Client: Here is the target, a TonB C-terminal domain-containing protein from unclassified Erythrobacter: MNRLLALSAATAALTLTPAALAKTDGDETGAQVAATATGEATPVRLKEWTGDWELMKTSRRMRVWRSHLAYKLTVDAAGEVTGCEITEQFRMRRVSDRLCDVLSAHHMFEPAHDASGTPVEGSYVSRISYMDVRDRLEAD
And here is the starting binder, an 84-residue minibinder: NDLWDLLSPAQQRRYRRQLAQAIGAGDRRQIARTMIEALDDALSELDRMLDDPNISPAERREAERLYREANRQMRGLWGQYRGR

Here is the predicted structure of the unmutated complex.
Amino acid sequence: MNRLLALSAATAALTLTPAALAKTDGDETGAQVAATATGEATPVRLKEWTGDWELMKTSRRMRVWRSHLAYKLTVDAAGEVTGCEITEQFRMRRVSDRLCDVLSAHHMFEPAHDASGTPVEGSYVSRISYMDVRDRLEAD
Amino acid sequence: NDLWDLLSPAQQRRYRRQLAQAIGAGDRRQIARTMIEALDDALSELDRMLDDPNISPAERREAERLYREANRQMRGLWGQYRGR
């Protein structure tokens, strides 16, 4: 029952297995080069999530008491977030807008690439467990 | 209570079993976690009801009341989730 490792794997870009860390840390520019290798399109890939504290703080200020946050980010060819949608409702647009501000500011991406290795716009669909965020913050 | 009645019988049996196990183990964190998960399922059912265009005005008012109550209970449970 090593839920910390499973939770870490669920947020793998953030919590880091040793092998994945070694490759990810050294390869932000190298991953770009490797992604331009021919033959197969690659999806948007999360490089880092840094938003645990700000997400919890913002969610509590906005009185969000759910167990998770489901969302979709649009990521352009440069790897920048250009769109955000909360895909399970929080009932108020203002709440969704504030959560999207946090999500957009705290994800770092490698863009998608087409089969020729050209960077293209893509999407990142994901889900954050507020319990996992709380557990990570408590462990610090 | 009215919020638990939103859960299916299978959900109620599962959460009661999980809760009994957590109580038997004295695991206050798991008790709170189980309750948070159950209330989140109830909130999801309320979201579905409130998004139904055929909901009656009386049903909408009751669902909105339950939604506010569920949020109050969730806030309390989240406070307990970190306290051991």
What part of the target does it face?

Consultant: Two neighbouring surfaces. One is a loop region rich in arginine, with R63, R66 and R91 near W65, S67, Q89 and F90, and with H68 on an adjoining strand. The other is a helix that offers Y130, M131, D132, R134, D135 and E138. So the site mixes positive charge, negative charge and some greasy or aromatic surface. The binder lays helices 3 and 4 and its C-terminal tail across it. Nothing here is measured: the structures and the effects of every substitution are computed predictions.

Client: Take the binder's D40, in the middle of helix 3. What does D40S do?

Consultant: It ranks level with the starting design, so D40 stays. In the model, D40 forms a salt bridge with the target's R66, hydrogen-bonds to S67 and packs against both. S40 gives up the salt bridge but keeps the rest. Serine is small and polar, which probably lets it go on serving S67 without the charge. Nearby, the binder's E64 picks up a salt bridge with the target's R91 while D51 loses its own.

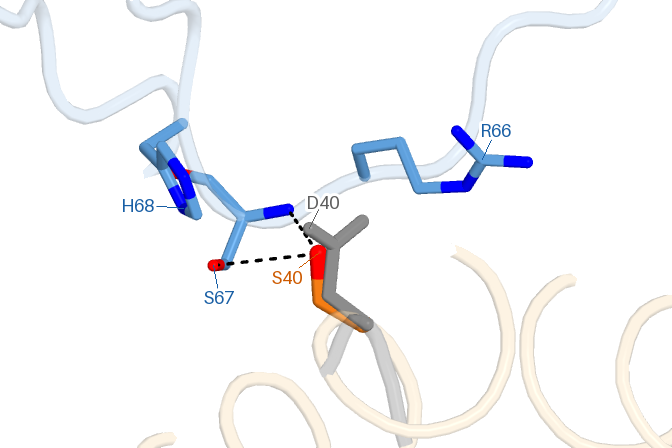
D40S, with the old binder laid onto the new pose, beside the target's R66, S67 and H68; the old side chain is gray, the new one orange and the target's residues blue. These views use one predicted model apiece and draw its polar contacts as dashes; the text goes by what most predictions agree on, which may be fewer bonds.

Client: Next, R75 on the binder's helix 4, an arginine near another arginine, the target's R63. What about R75F?

Consultant: That variant ranks lower. R75 rests against the target's W65, with the like charge of R63 close by. On paper, phenylalanine removes the repulsion and offers W65 an aromatic partner, yet the model no longer places the binder with confidence. Without a dependable pose, there are no new contacts to explain the drop. R75 is retained.

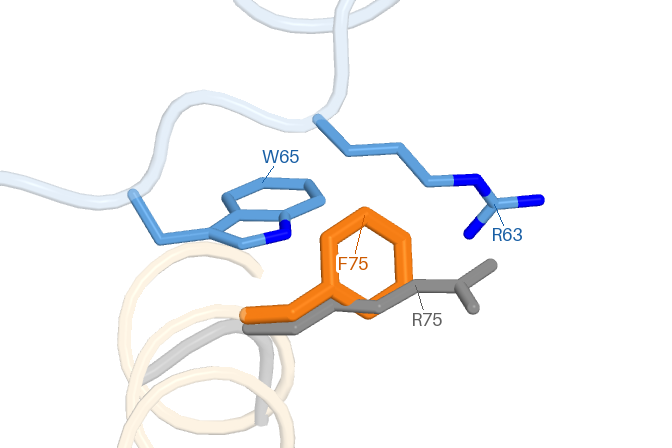
R75F, laid onto the earlier design's pose, near the target's R63 and W65.

Client: And E45R, a full charge reversal on helix 3?

Consultant: This one ranks higher, and predicted affinity increases. The reason is not visible at the residue itself: neither E45 nor R45 holds a lasting contact with the target. The binder's pose shifts as a whole, but the contacts don't say why that should help. E45R is carried forward, so the working design now has R45.

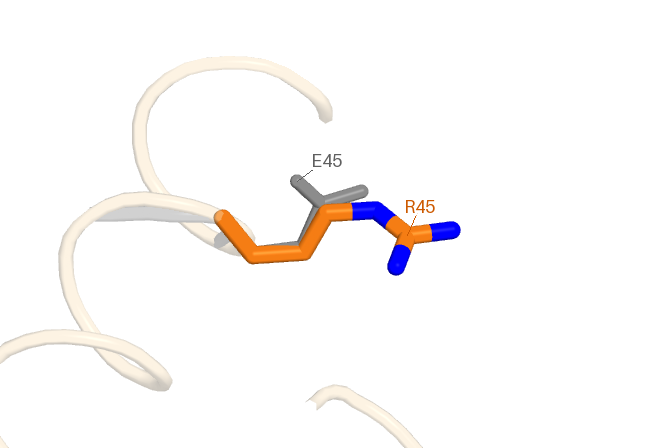
E45R, with the old binder laid onto the new pose; no target residue lies close enough to be drawn.

Client: With R45 in place, consider N71 on helix 4. Does N71Q, the same chemistry with a longer side chain, change much?

Consultant: It ranks lower. N71 has no lasting contact in the working design, and Q71 only grazes the target's R63 and W65. Meanwhile the pose moves, and the binder's W78 loses its hydrogen bond to the backbone of W65. The extra length seems to bring little in return for that loss. N71 remains.

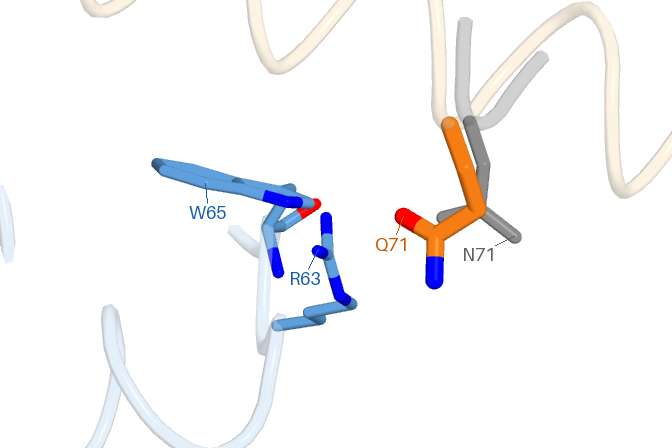
N71Q, near the target's R63 and W65.

Client: What about Q12Y, on helix 2?

Consultant: Predicted affinity decreases. Position 12 has no steady partner on the target, either as glutamine or as tyrosine. What does change is distant: the pose shifts, and W78 again loses its hydrogen bond to the backbone of the target's W65. That loss accompanies the lower rank, though the model doesn't show how position 12 would cause it. The working design keeps Q12.

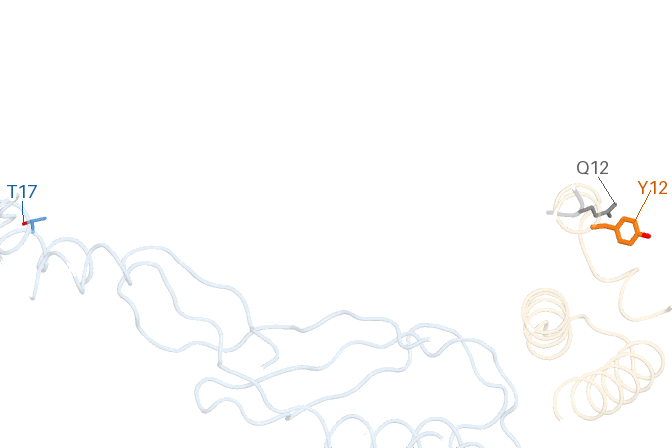
Q12Y, with the target's T17 drawn.

Client: I31L swaps one greasy side chain for another on helix 3. Any effect?

Consultant: No real change in rank. Neither I31 nor L31 keeps a contact with the target, and the two side chains are alike in size and character, which fits a neutral result. The pose moves a little, and the binder's R60 no longer sits near the like-charged R91 of the target, with no visible benefit. I31 stays.

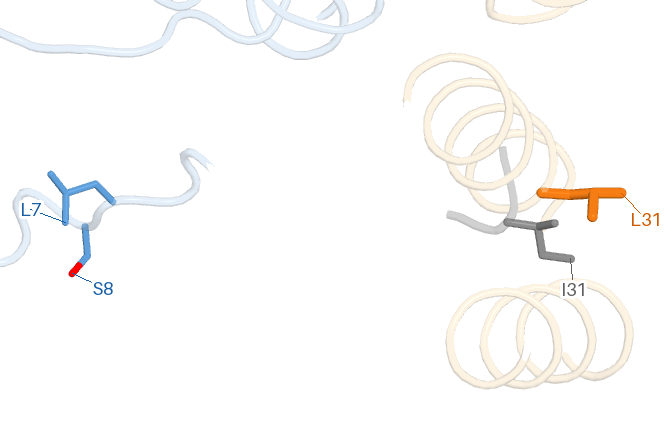
I31L, with the target's L7 and S8 drawn.

Client: D47 is an acid on helix 3, facing the arginines. How does D47E fare, with the charge kept and the side chain lengthened?

Consultant: The variant ranks lower. D47 forms a salt bridge with the target's R66; E47 keeps it and also packs against R91. Locally that looks like no loss at all. However, the pose shifts and W78 gives up its hydrogen bond to the backbone of W65. One inference is that the longer acid fits less well here, even with the right charge. D47 is kept.

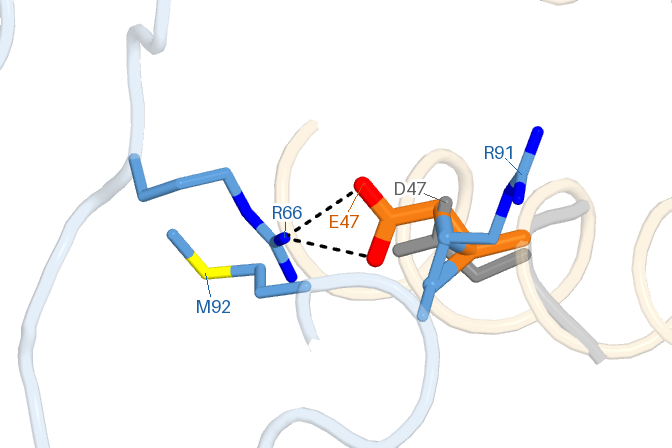
D47E, with the old binder laid onto the new pose, near the target's R66, R91 and M92.

Client: W78 itself keeps coming up. What if it becomes a smaller aromatic, W78Y?

Consultant: It ranks higher. W78 packs against the target's W65, Y130, M131 and R134 and hydrogen-bonds to the backbone of W65. Y78 still packs on W65 and Y130, adds M56, lets go of M131 and R134, and hydrogen-bonds to the backbone of R66 instead. Around it, the binder's D47 gains a salt bridge with the target's R91, while R33 loses one with D135. Tyrosine probably suits the spot because it stays aromatic and polar at its tip while taking up less room. W78Y joins E45R in the working design.

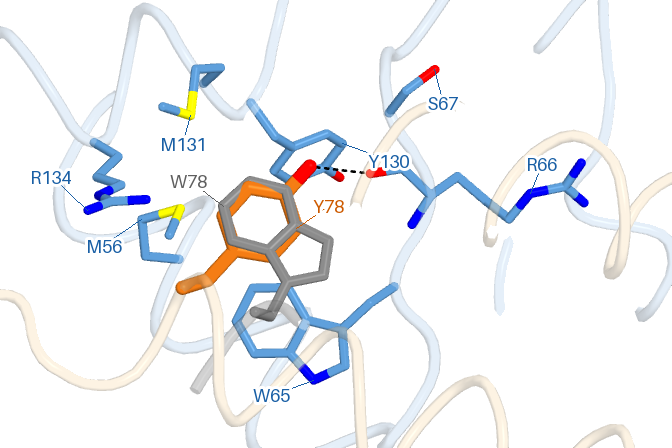
W78Y, among the target's M56, W65, R66, S67, Y130, M131 and R134.

Client: Back to position 47, now in the design with R45 and Y78. The target's F90 is close by, so would D47F do well?

Consultant: Predicted affinity decreases. D47 now makes salt bridges with both R66 and R91. F47 does pack against F90, as well as against the two arginines, but both of those salt bridges are gone, and the binder's D51 loses its own with R91. E64 picks up R91, which evidently isn't enough to compensate. The likely reason is the missing negative charge between two arginines. D47 stays.

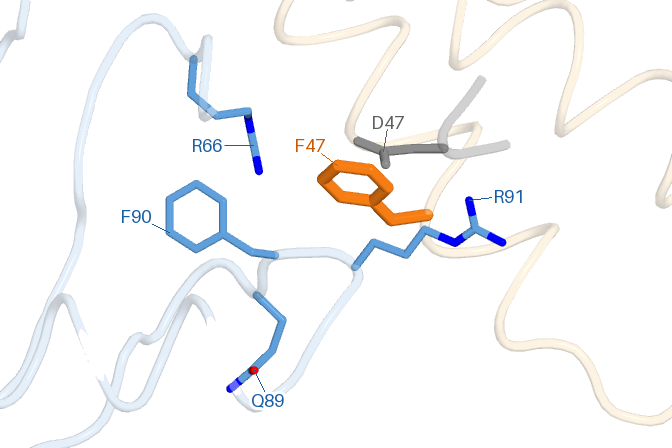
D47F, near the target's R66, Q89, F90 and R91.

Client: Y81 sits in the tail after helix 4. What does Y81Q do?

Consultant: It ranks about even with the working design. Y81 packs on the target's R134 and hydrogen-bonds to it; Q81 packs on M131 instead. The neighbours take up R134: Y78 reaches it with a backbone hydrogen bond, and R82 packs against it. That rearrangement may be why the tail tolerates the swap. Y81 is left in place.

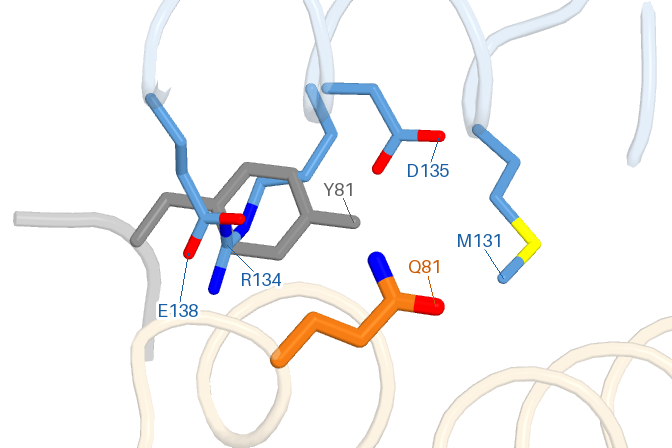
Y81Q, with the old binder laid onto the new pose, near the target's M131, R134, D135 and E138.

Client: Serine was tried at position 40. What about D40R, which reverses the charge?

Consultant: This variant ranks far lower. In the working design, D40 has a salt bridge with the target's R66 and hydrogen bonds to S67 and Q89. With arginine there, the model finds no pose it can trust. The plain inference is repulsion, since R40 would point a positive charge at R66. Serine lost the salt bridge but added no clash of charge, which is consistent with its milder result. D40 stays.

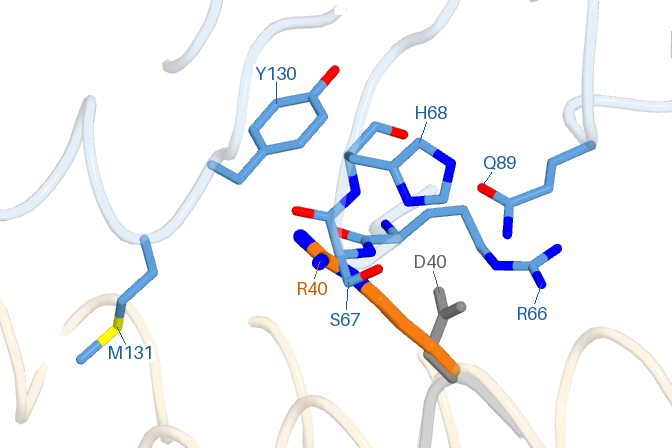
D40R, laid onto the earlier design's pose, near the target's R66, S67, H68, Q89, Y130 and M131.

Client: And position 78 once more: Y78I, greasy but neither aromatic nor polar?

Consultant: Predicted affinity decreases sharply. Y78 packs on the target's M56, W65 and Y130 and hydrogen-bonds to the backbone of R66. Isoleucine can't make that side-chain hydrogen bond and has no ring to set against W65 and Y130, and confidence in the binder's placement collapses. Both tryptophan and tyrosine hold a pose here, so an aromatic side chain with a polar group seems to be what matters. Y78 remains.

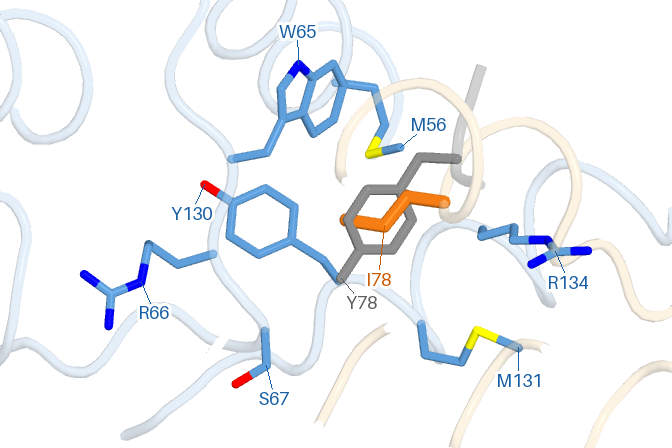
Y78I, laid onto the earlier design's pose, near the target's M56, W65, R66, S67, Y130, M131 and R134.

Client: M74, one turn before it on helix 4, is also greasy. Does M74L matter?

Consultant: Hardly; the two rank alike. M74 packs on the target's W65 and R66, and L74 keeps W65 but drops R66. Leucine is similar in size and just as nonpolar, so it can plausibly do the same job against the tryptophan. M74 is retained.

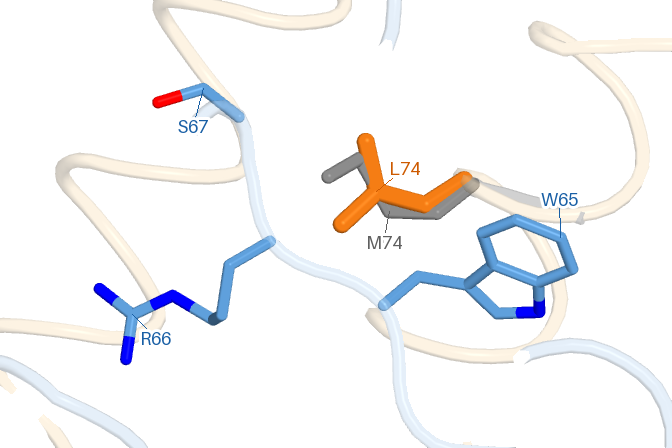
M74L, near the target's W65, R66 and S67.

Client: Position 47 has had a longer acid and an aromatic. What of D47R?

Consultant: It ranks far lower. D47's salt bridges with the target's R66 and R91 can't survive the change, and the model gives no reliable pose. A third positive charge beside those two arginines most likely repels them. Phenylalanine removed the attraction and ranked lower; arginine turns it into repulsion and falls much further. D47 stays.

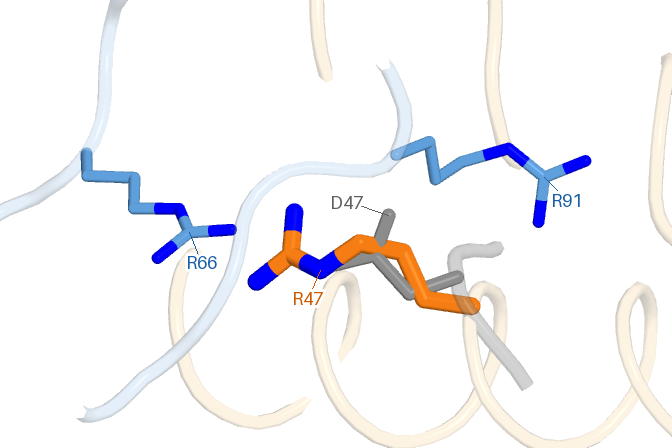
D47R, near the target's R66 and R91.

Client: D51, one turn along, also forms a salt bridge with R91. Is D51L, which gives up that charge, a loss or a gain?

Consultant: A gain: the variant ranks higher. L51 exchanges the salt bridge for packing against R91. The binder's Y67 now packs on R91 too, while D47 packs on F90 and hydrogen-bonds to the backbone of R91. On the other side, S44 loses a hydrogen bond to R66, and R29 no longer packs on D135. With other acids close by, a greasy side chain against the long arginine may be worth more than one more charge. D51L is carried forward with E45R and W78Y.

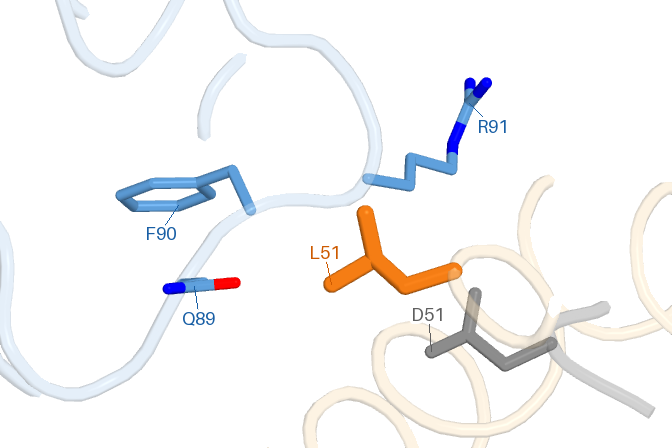
D51L, near the target's Q89, F90 and R91.

Client: Now E37T on helix 3, in the design with L51?

Consultant: No clear difference in rank. Neither E37 nor T37 has a lasting contact with the target in this context. The binder's R29 loses a salt bridge with D132, but the prediction barely responds. With position 37 idle at the interface, a neutral result is unsurprising. E37 stays.

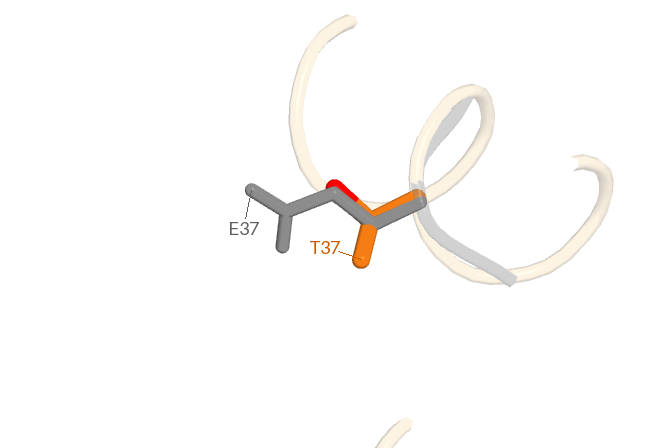
E37T; no target residue lies close enough to be drawn.

Client: If leucine suits position 51, does it also suit position 44? That would be S44L.

Consultant: The variant ranks lower. S44 only brushes the target's R66, whereas L44 packs on both R66 and E88, so local contact actually grows. Farther off, R29 loses its packing on M131 and its salt bridge with D132. Leucine offers nothing polar to the two charged residues it covers, which may be part of the cost, but the contacts don't settle it. S44 is kept.

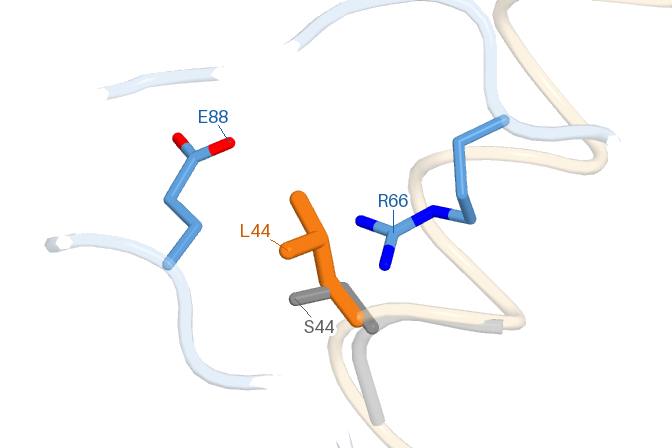
S44L, near the target's R66 and E88.

Client: Last question on position 51: does L51N, polar but uncharged, hold up?

Consultant: Predicted affinity decreases. L51 packs on the target's R91, and N51 scarcely reaches it. The binder's S44 regains a hydrogen bond to R66, but N71 loses one to the backbone of R63. Asparagine probably falls between two stools, with neither the charge of aspartate nor the greasy surface of leucine. L51 remains.

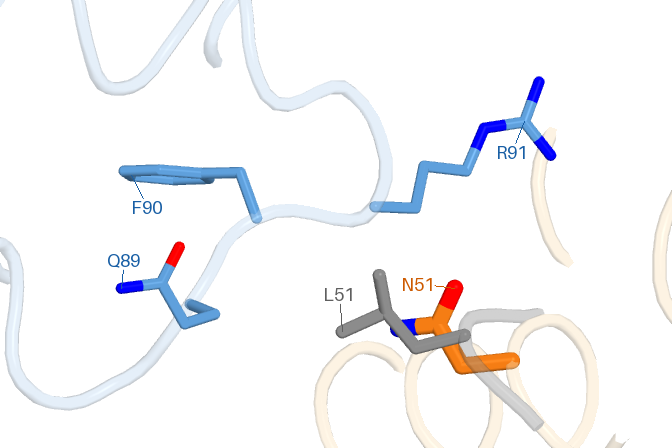
L51N, near the target's Q89, F90 and R91.

Client: So which design stands at the end?

Consultant: The one with E45R, W78Y and D51L. It ranks far higher than the starting design, and its interface is modelled with confidence. Whether it binds in reality is unknown. Final design: NDLWDLLSPAQQRRYRRQLAQAIGAGDRRQIARTMIEALDDALSRLDRMLLDPNISPAERREAERLYREANRQMRGLYGQYRGR

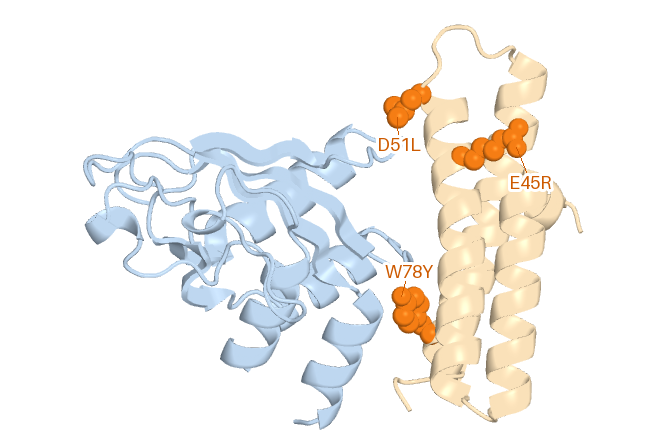
The whole final complex, with the target in pale blue, the binder in pale orange, and the side chains that differ from the start as orange spheres.

Client: What does this target want from a binder, then?

Consultant: The predictions favor matching each patch with its own chemistry. Against the arginine-rich loops, they favor acids at 40 and 47. Position 47 is the stricter: aspartate outranks glutamate, phenylalanine and especially arginine. Position 40 accepts serine about as well as aspartate, but not arginine. The thing to avoid at both is positive charge facing R66 and R91.

Not every residue near an arginine should be an acid, though. At 51, leucine packed on R91 outranks both aspartate and asparagine. Nor does that make leucine a general answer, since at 44 it ranks below serine.

Around W65, position 78 wants an aromatic side chain that can also hydrogen-bond: tyrosine ranks above tryptophan, and isoleucine far below. Position 74 needs a greasy side chain, and methionine and leucine serve equally. Arginine at 75 is better left alone, since phenylalanine ranked lower in the starting design. At 71, asparagine is favored over the longer glutamine; in the final model it hydrogen-bonds to the backbone of R63.

On the target's helix, the binder's R29 and R33 form salt bridges with D132 and D135 and pack on M131, which I36 also covers. Those three were never varied, so their value is inferred from the model alone. In the tail, position 81 tolerates either tyrosine or glutamine.

Finally, contacts don't tell the whole story. Arginine at 45 is favored over glutamate without touching the target, and tyrosine at 12 is disfavored without touching it either. Each preference was also seen in the design of its moment, so it could change in another background.